# Tuning a nanobody interface against a helix-turn-helix protein

The target is an HTH cro/C1-type domain-containing protein from Anaeromassilibacillus, or possibly one domain of it. The site spans several helices and loops, mixing hydrophobic and charged side chains.

Target sequence: MKDKVTRDLLRMCQNFRRLRRERGISLEELSKNTLVEESLLQCLEADDVPDAFDVEQFCRMCEYFQIRPSEAFQEPKEANSDRNG

Starting nanobody sequence: EVQLVESGGGLVQPGGSLRLSCTASGMISSINLMGWYRQAPGNQRELAATISSSGFALYADSVKGRFTISRDKNTVYLQMNSLKPEDTAVYYCHLEEQRGGGRVEDYWGQGTQVTVSS

Every structure and outcome here reflects a computed view of the interface, and nothing is measured at the bench. Residues are numbered sequentially along each chain. Each round mutates the incumbent, the best nanobody so far.

## CDR2 and the target surface around Val55 and Asp8

Round 1 changes Leu58 to Glu in CDR2, and the modelled interaction gets much weaker. The leucine rests against target Val55 and Phe58, whereas the variant cannot be placed reliably. Burying a carboxylate among nonpolar side chains probably costs too much, since it must shed water with little in return.

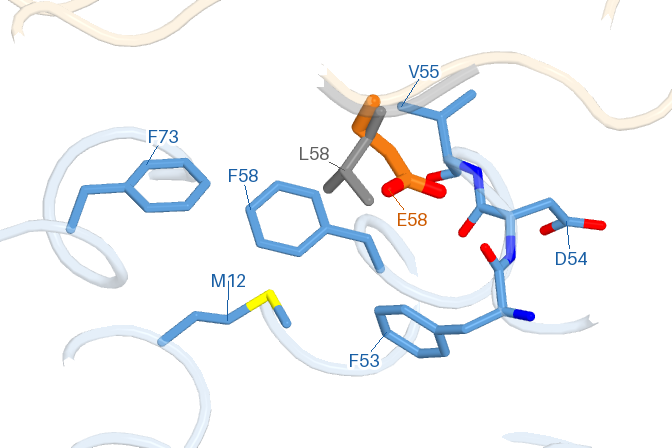
Leu58 to Glu overlaid on the earlier pose, with the old side chain gray, the new one orange and target residues, including Val55 and Phe58, blue. Throughout, dashed lines are the polar contacts of just the one model drawn; some don't hold up in repeat predictions, and the text doesn't count them.

In round 2, the neighboring Tyr59 to Trp is computed to be highly unfavorable. Tyr59 makes a backbone-to-backbone hydrogen bond with target Val55, and the variant has no dependable binding geometry. Tryptophan offers the same backbone, so that contact does not explain the result, though the larger ring might displace the strand.

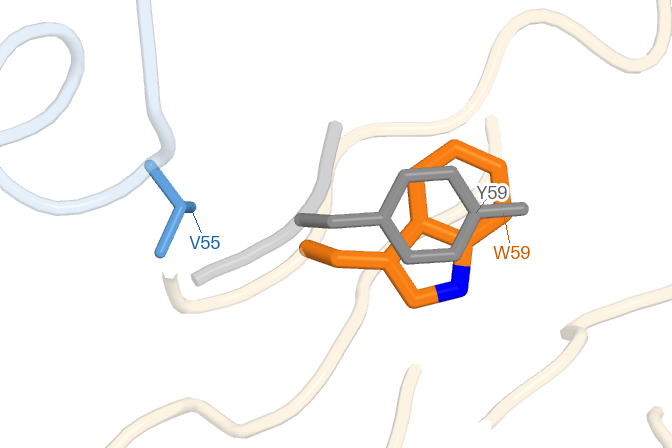
Tyr59 to Trp beside target Val55.

Round 3 pairs Ser54 to Lys in CDR2 with Asp106 to Ile in CDR3, greatly weakening the modelled interaction. Ser54 hydrogen-bonds to target Asp8, and Asp106 forms a salt bridge with target Arg68. No convincing complex emerges for the variant. Isoleucine cannot keep the bridge and lysine may be too long, but their effects cannot be separated.

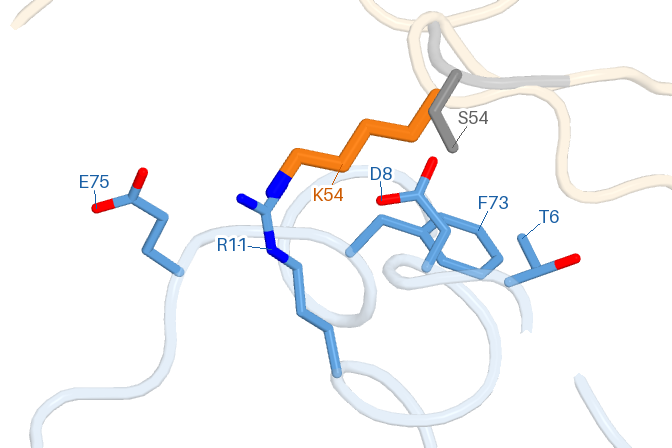
Ser54 to Lys overlaid on the earlier pose, near target Asp8 and Arg11.

## CDR3 and the target stretch from Arg68 to Gln74

Gln98 to Phe, in round 4, is computed to be favorable. The CDR3 glutamine has no consistent partner, while phenylalanine lies against target Ser70, Glu71 and Gln74. A broad ring can cover the carbon portions of polar residues, which plausibly extends the interface.

Elsewhere, binder Ile31 gains contact with target Phe73 and Gln74, and binder Glu96 settles against target Arg68. Binder Asn32 leaves target Ser70, and binder Lys64 loses its hydrogen bond to the backbone of target Phe53. The Phe98 variant becomes the incumbent.

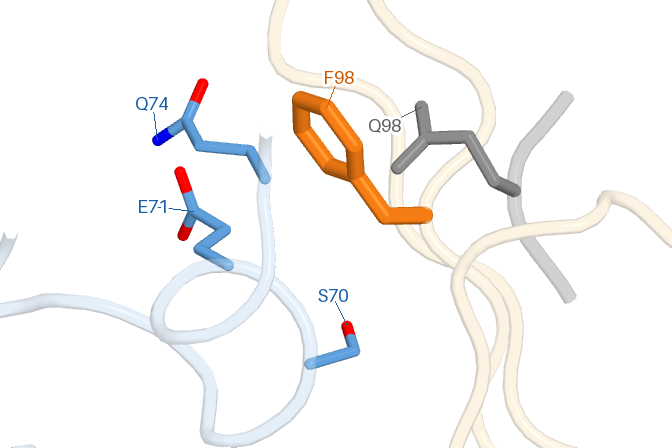
Gln98 to Phe by target Ser70, Glu71 and Gln74, with the old binder overlaid on the new pose.

Round 5 shortens Glu96 to Asp in CDR3, leaving the modelled interaction about the same. Either acid forms a salt bridge with target Arg68 and hydrogen-bonds to the side chain and backbone of target Ser70, which likely explains the tie. New contacts, from binder Leu33 to target Phe58 and binder Ser54 to target Lys4, bring no clear gain. Glu96 stays.

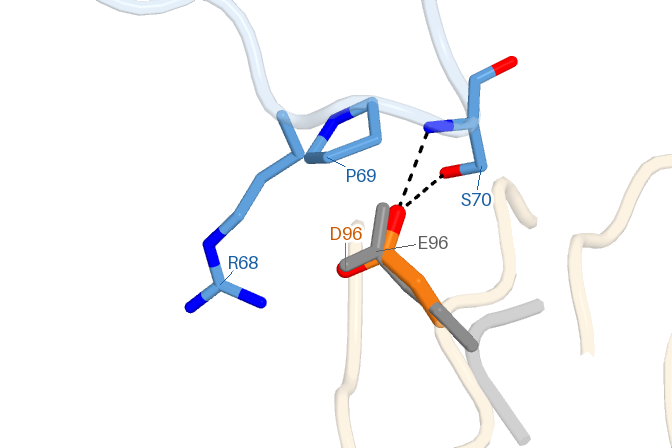
Glu96 to Asp with target Arg68, Pro69 and Ser70.

## CDR1, CDR2 and the middle of the site

Round 6 combines Ser54 to Gly with Leu58 to Ser and is computed to be strongly unfavorable. The variant has no trustworthy placement. It gives up both a hydroxyl that bonds to target Asp8 and a leucine that now sits among target Phe53, Val55 and Phe58. This round alone cannot say which loss matters.

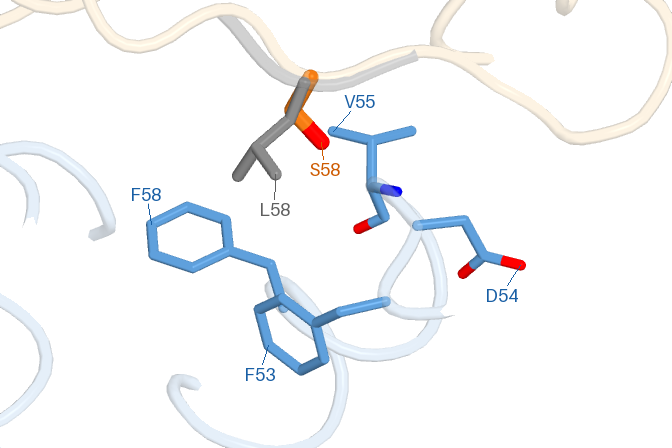
Leu58 to Ser overlaid on the earlier pose, facing target Phe53, Val55 and Phe58.

With Leu33 to Phe in CDR1 and Thr50 to Gln in CDR2, round 7 makes the modelled interaction far weaker. Leu33 fits against target Pro69, Ser70 and Phe73, while Thr50 only grazes target Val55. The variant's position is uncertain. Both replacements are larger, so crowding by either is plausible.

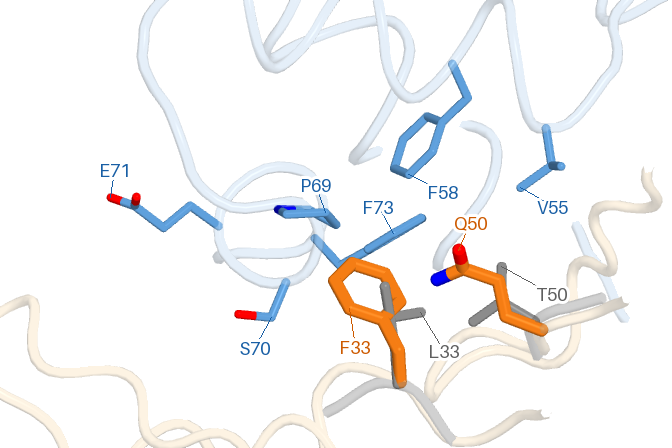
Leu33 to Phe and Thr50 to Gln overlaid on the earlier pose, near target Val55, Pro69, Ser70 and Phe73.

Round 8 brings Ser54 to Gly together with Glu97 to Asp in CDR3, and the modelled interaction gets stronger. Gly54 lacks serine's side-chain hydrogen bond to target Asp8, but keeps the backbone one and adds a backbone-to-backbone bond with target Val5. Glycine's flexibility may let the loop approach more closely. Binder Ser52 also gains contact with target Phe73.

Asp97 loses the glutamate's faint contact with target Ser70, which binder Phe98 also leaves. Neither mutation is tested alone, so the credit belongs to the pair, and both enter the incumbent. Because Gly54 is accepted here, Ser58 looks like the main liability in round 6.

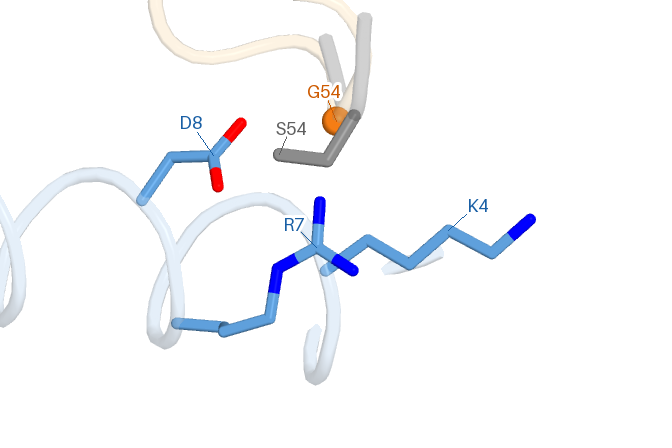
Ser54 to Gly near target Lys4, Arg7 and Asp8.

Ile31 to Tyr in CDR1 plus Leu58 to Tyr, in round 9, is computed to be very unfavorable. Ile31 meets target Phe73 and Gln74, and Leu58 occupies the patch around target Val55. With the tyrosines, no reliable complex is predicted. Either ring could be too bulky, although every replacement tried at binder position 58 accompanies a large drop, suggesting a close fit for leucine.

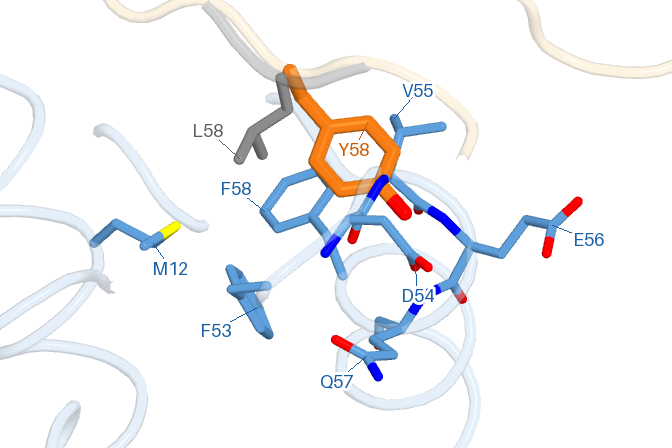
Leu58 to Tyr overlaid on the earlier pose, among target Met12, Phe53, Val55 and Phe58.

## The CDR2 turn beside target Arg7 and Asp8

In round 10, Ser53 to Lys weakens the modelled interaction. Serine brushes target Arg7 and Asp8, and lysine only skims Asp8, forming no salt bridge. Meanwhile, binder Ile31 loses target Phe73 and Gln74, and binder Glu96 loses its close packing with target Arg68. The cost may therefore come from a small shift across the interface.

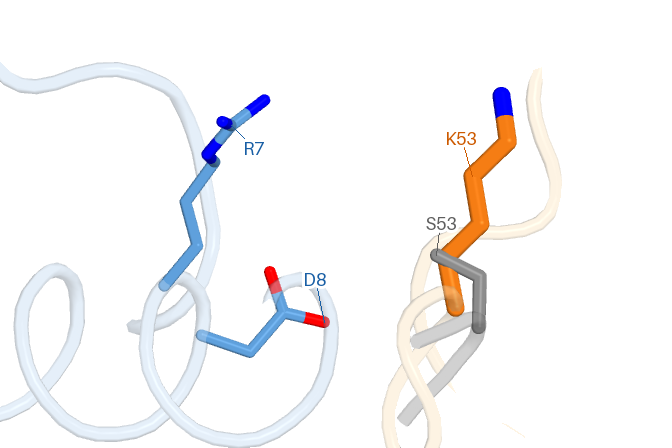
Ser53 to Lys beside target Arg7 and Asp8.

Round 11 tries Ser53 to Arg, which is computed to be unfavorable. Arginine makes only glancing contact with target Asp8, and the same packing by binder Ile31 and Glu96 disappears. A long, positive side chain may be poorly suited to a spot so near target Arg7.

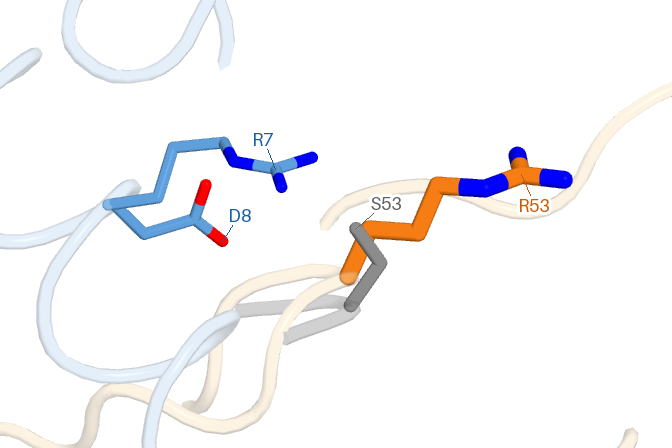
Ser53 to Arg beside target Arg7 and Asp8.

Ser53 to His, in round 12, is computed to be roughly neutral. Histidine also scarcely reaches target Asp8, but the other contacts survive. Since it is larger than serine yet mostly uncharged, charge or reach seems a likelier problem than bulk for lysine and arginine. The incumbent keeps Ser53.

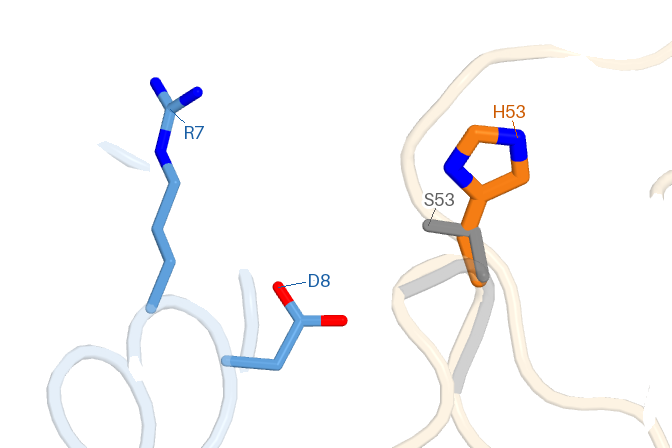
Ser53 to His beside target Arg7 and Asp8.

## Target Arg68 and the N-terminal helix

Round 13 tests Glu96 to Asp in the current incumbent, and the modelled interaction holds level. The salt bridge to target Arg68 and hydrogen bonds to target Ser70 persist, suggesting that the carboxylate matters more than its reach. Binder Leu33 adds contact with target Phe58, and binder Val104 with target Glu71, but the mutation is not carried forward.

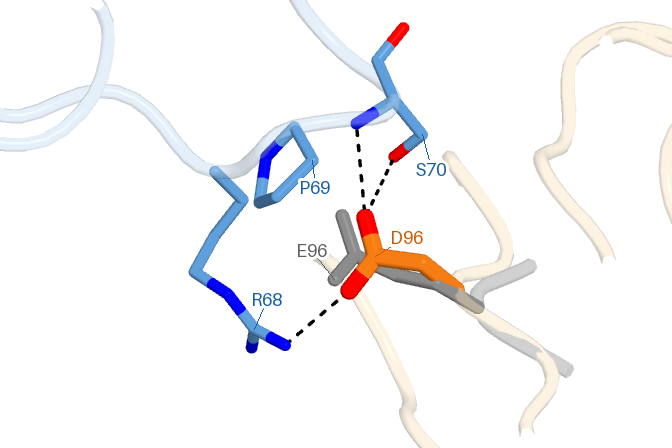
Glu96 to Asp facing target Arg68, Pro69 and Ser70.

Round 14 changes Phe56 to Asp in CDR2, and the modelled interaction gets drastically weaker. The ring nestles among target Val5, Leu9, Met12, Val49 and Phe73, and without it the nanobody finds no convincing placement. Aspartate probably leaves this hydrophobic pocket underfilled while bringing negative charge near target Asp8.

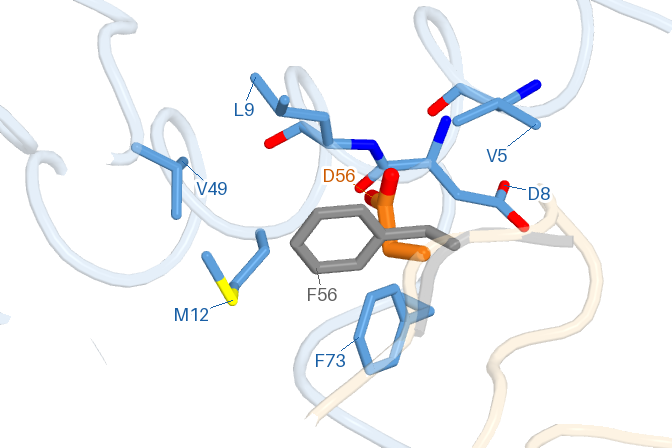
Phe56 to Asp overlaid on the earlier pose, among target Val5, Leu9, Met12, Val49 and Phe73.

In round 15, the adjacent Gly55 to Arg makes little computed difference. Both residues have only marginal contact with target Val5 and Asp8, so the added side chain probably points toward solvent. Gly55 remains.

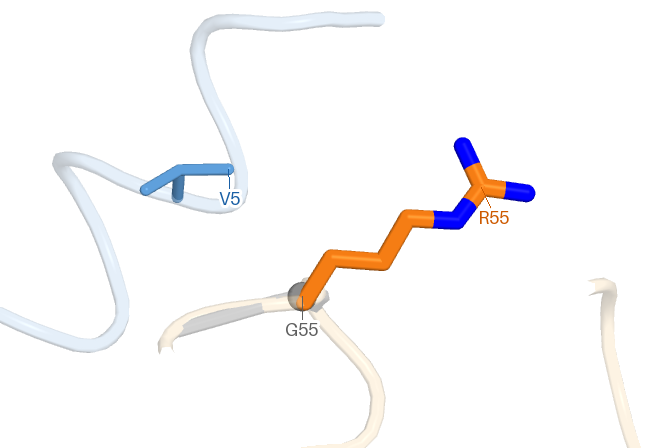
Gly55 to Arg near target Val5.

## The CDR1 and CDR3 side of the interface

Round 16 joins Leu33 to Val with Glu96 to Asp, and the modelled interaction is essentially unchanged. Valine still reaches target Pro69, Ser70 and Phe73, while aspartate preserves the polar bonds to target Arg68 and Ser70. Binder Thr50 gains contact with target Val55, and binder Val104 with target Glu71. Conserved chemistry likely explains the tolerance, and the incumbent stands.

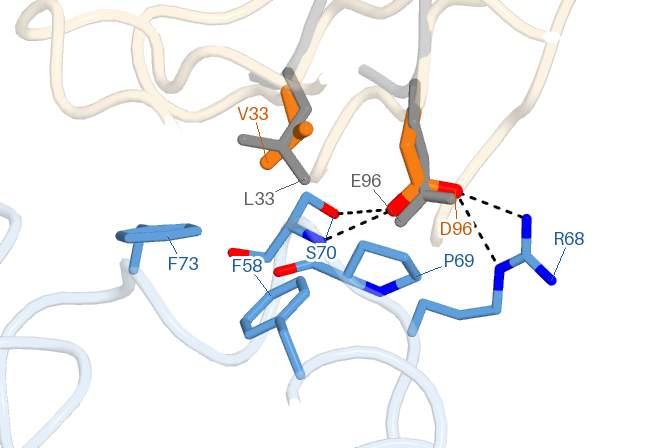
Leu33 to Val and Glu96 to Asp with target Arg68, Pro69, Ser70 and Phe73.

Leu33 to Val with Phe98 to Leu, in round 17, is computed to be about neutral. Val33 keeps target Ser70 and Phe73 but loses Pro69, and binder Thr50 again meets target Val55. Leu98 retains target Glu71 and Gln74 and adds Ser70, suggesting that an aromatic ring is not essential there. Neither mutation is kept.

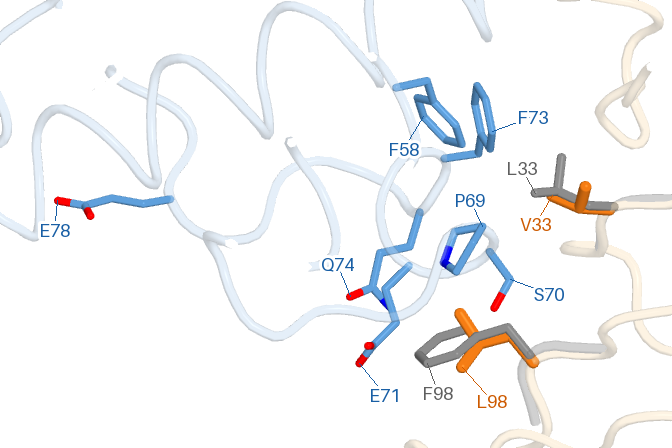
Leu33 to Val and Phe98 to Leu near target Ser70, Glu71, Phe73 and Gln74.

Round 18 changes Gly101 to Tyr in CDR3, with no appreciable effect on the modelled interaction. Neither residue makes lasting contact with the target, so the ring presumably has nothing to engage. Gly101 stays.

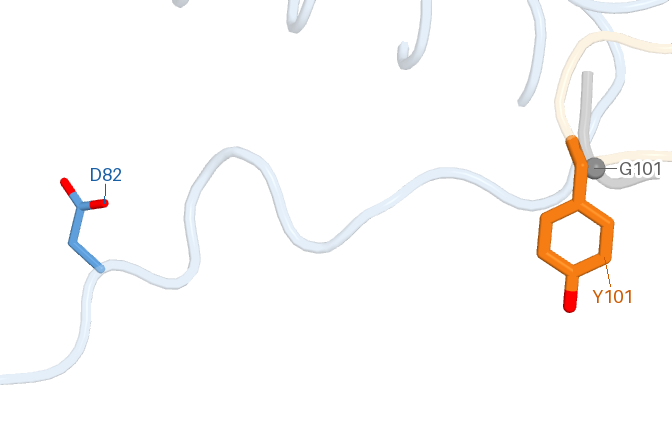
Gly101 to Tyr, shown with target Asp82.

## What this target wants from a binder

The best design is the incumbent from round 8, carrying Ser54 to Gly, Glu97 to Asp and Gln98 to Phe. Its modelled interaction is much stronger than the starting nanobody's, and its interface is predicted with confidence.

Final sequence: EVQLVESGGGLVQPGGSLRLSCTASGMISSINLMGWYRQAPGNQRELAATISSGGFALYADSVKGRFTISRDKNTVYLQMNSLKPEDTAVYYCHLEDFRGGGRVEDYWGQGTQVTVSS

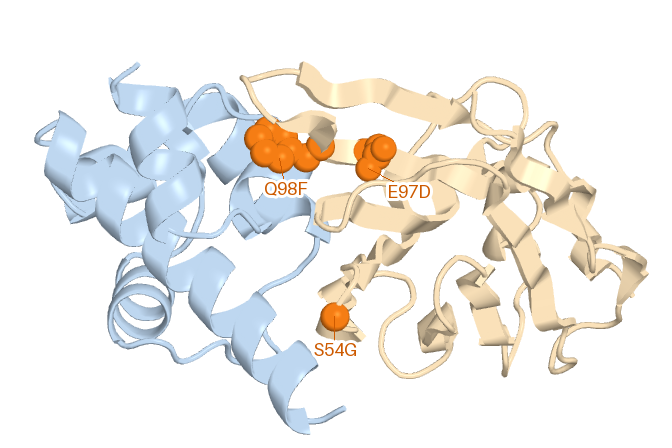
The final complex, with the target pale blue, the binder pale orange and side chains that differ from the start as orange spheres.

The predictions favor a closely fitted hydrophobic center: binder Phe56 in the pocket by target Leu9 and Met12, binder Leu58 against target Phe53, Val55 and Phe58, and leucine or valine at binder position 33. A sizable nonpolar side chain at binder position 98 extends the contact over target Glu71 and Gln74.

Around that center, they favor an acid of either length at binder position 96 for target Arg68 and Ser70, alongside the salt bridge from binder Asp106. The preferred CDR2 hydrogen-bonds through Ser52 and the Gly54 backbone to target Asp8, and through the Tyr59 backbone to target Val55. The gain with Gly54 is seen only together with Asp97.

On the binder, the predictions argue against acids at 56 or 58, lysine or arginine at 53, and tryptophan at 59. Paired mutations also cast doubt on serine or tyrosine at 58, extra bulk at 33 and 50, and Lys54 with Ile106. Larger side chains at 55 and 101 are tolerated but bring no predicted gain.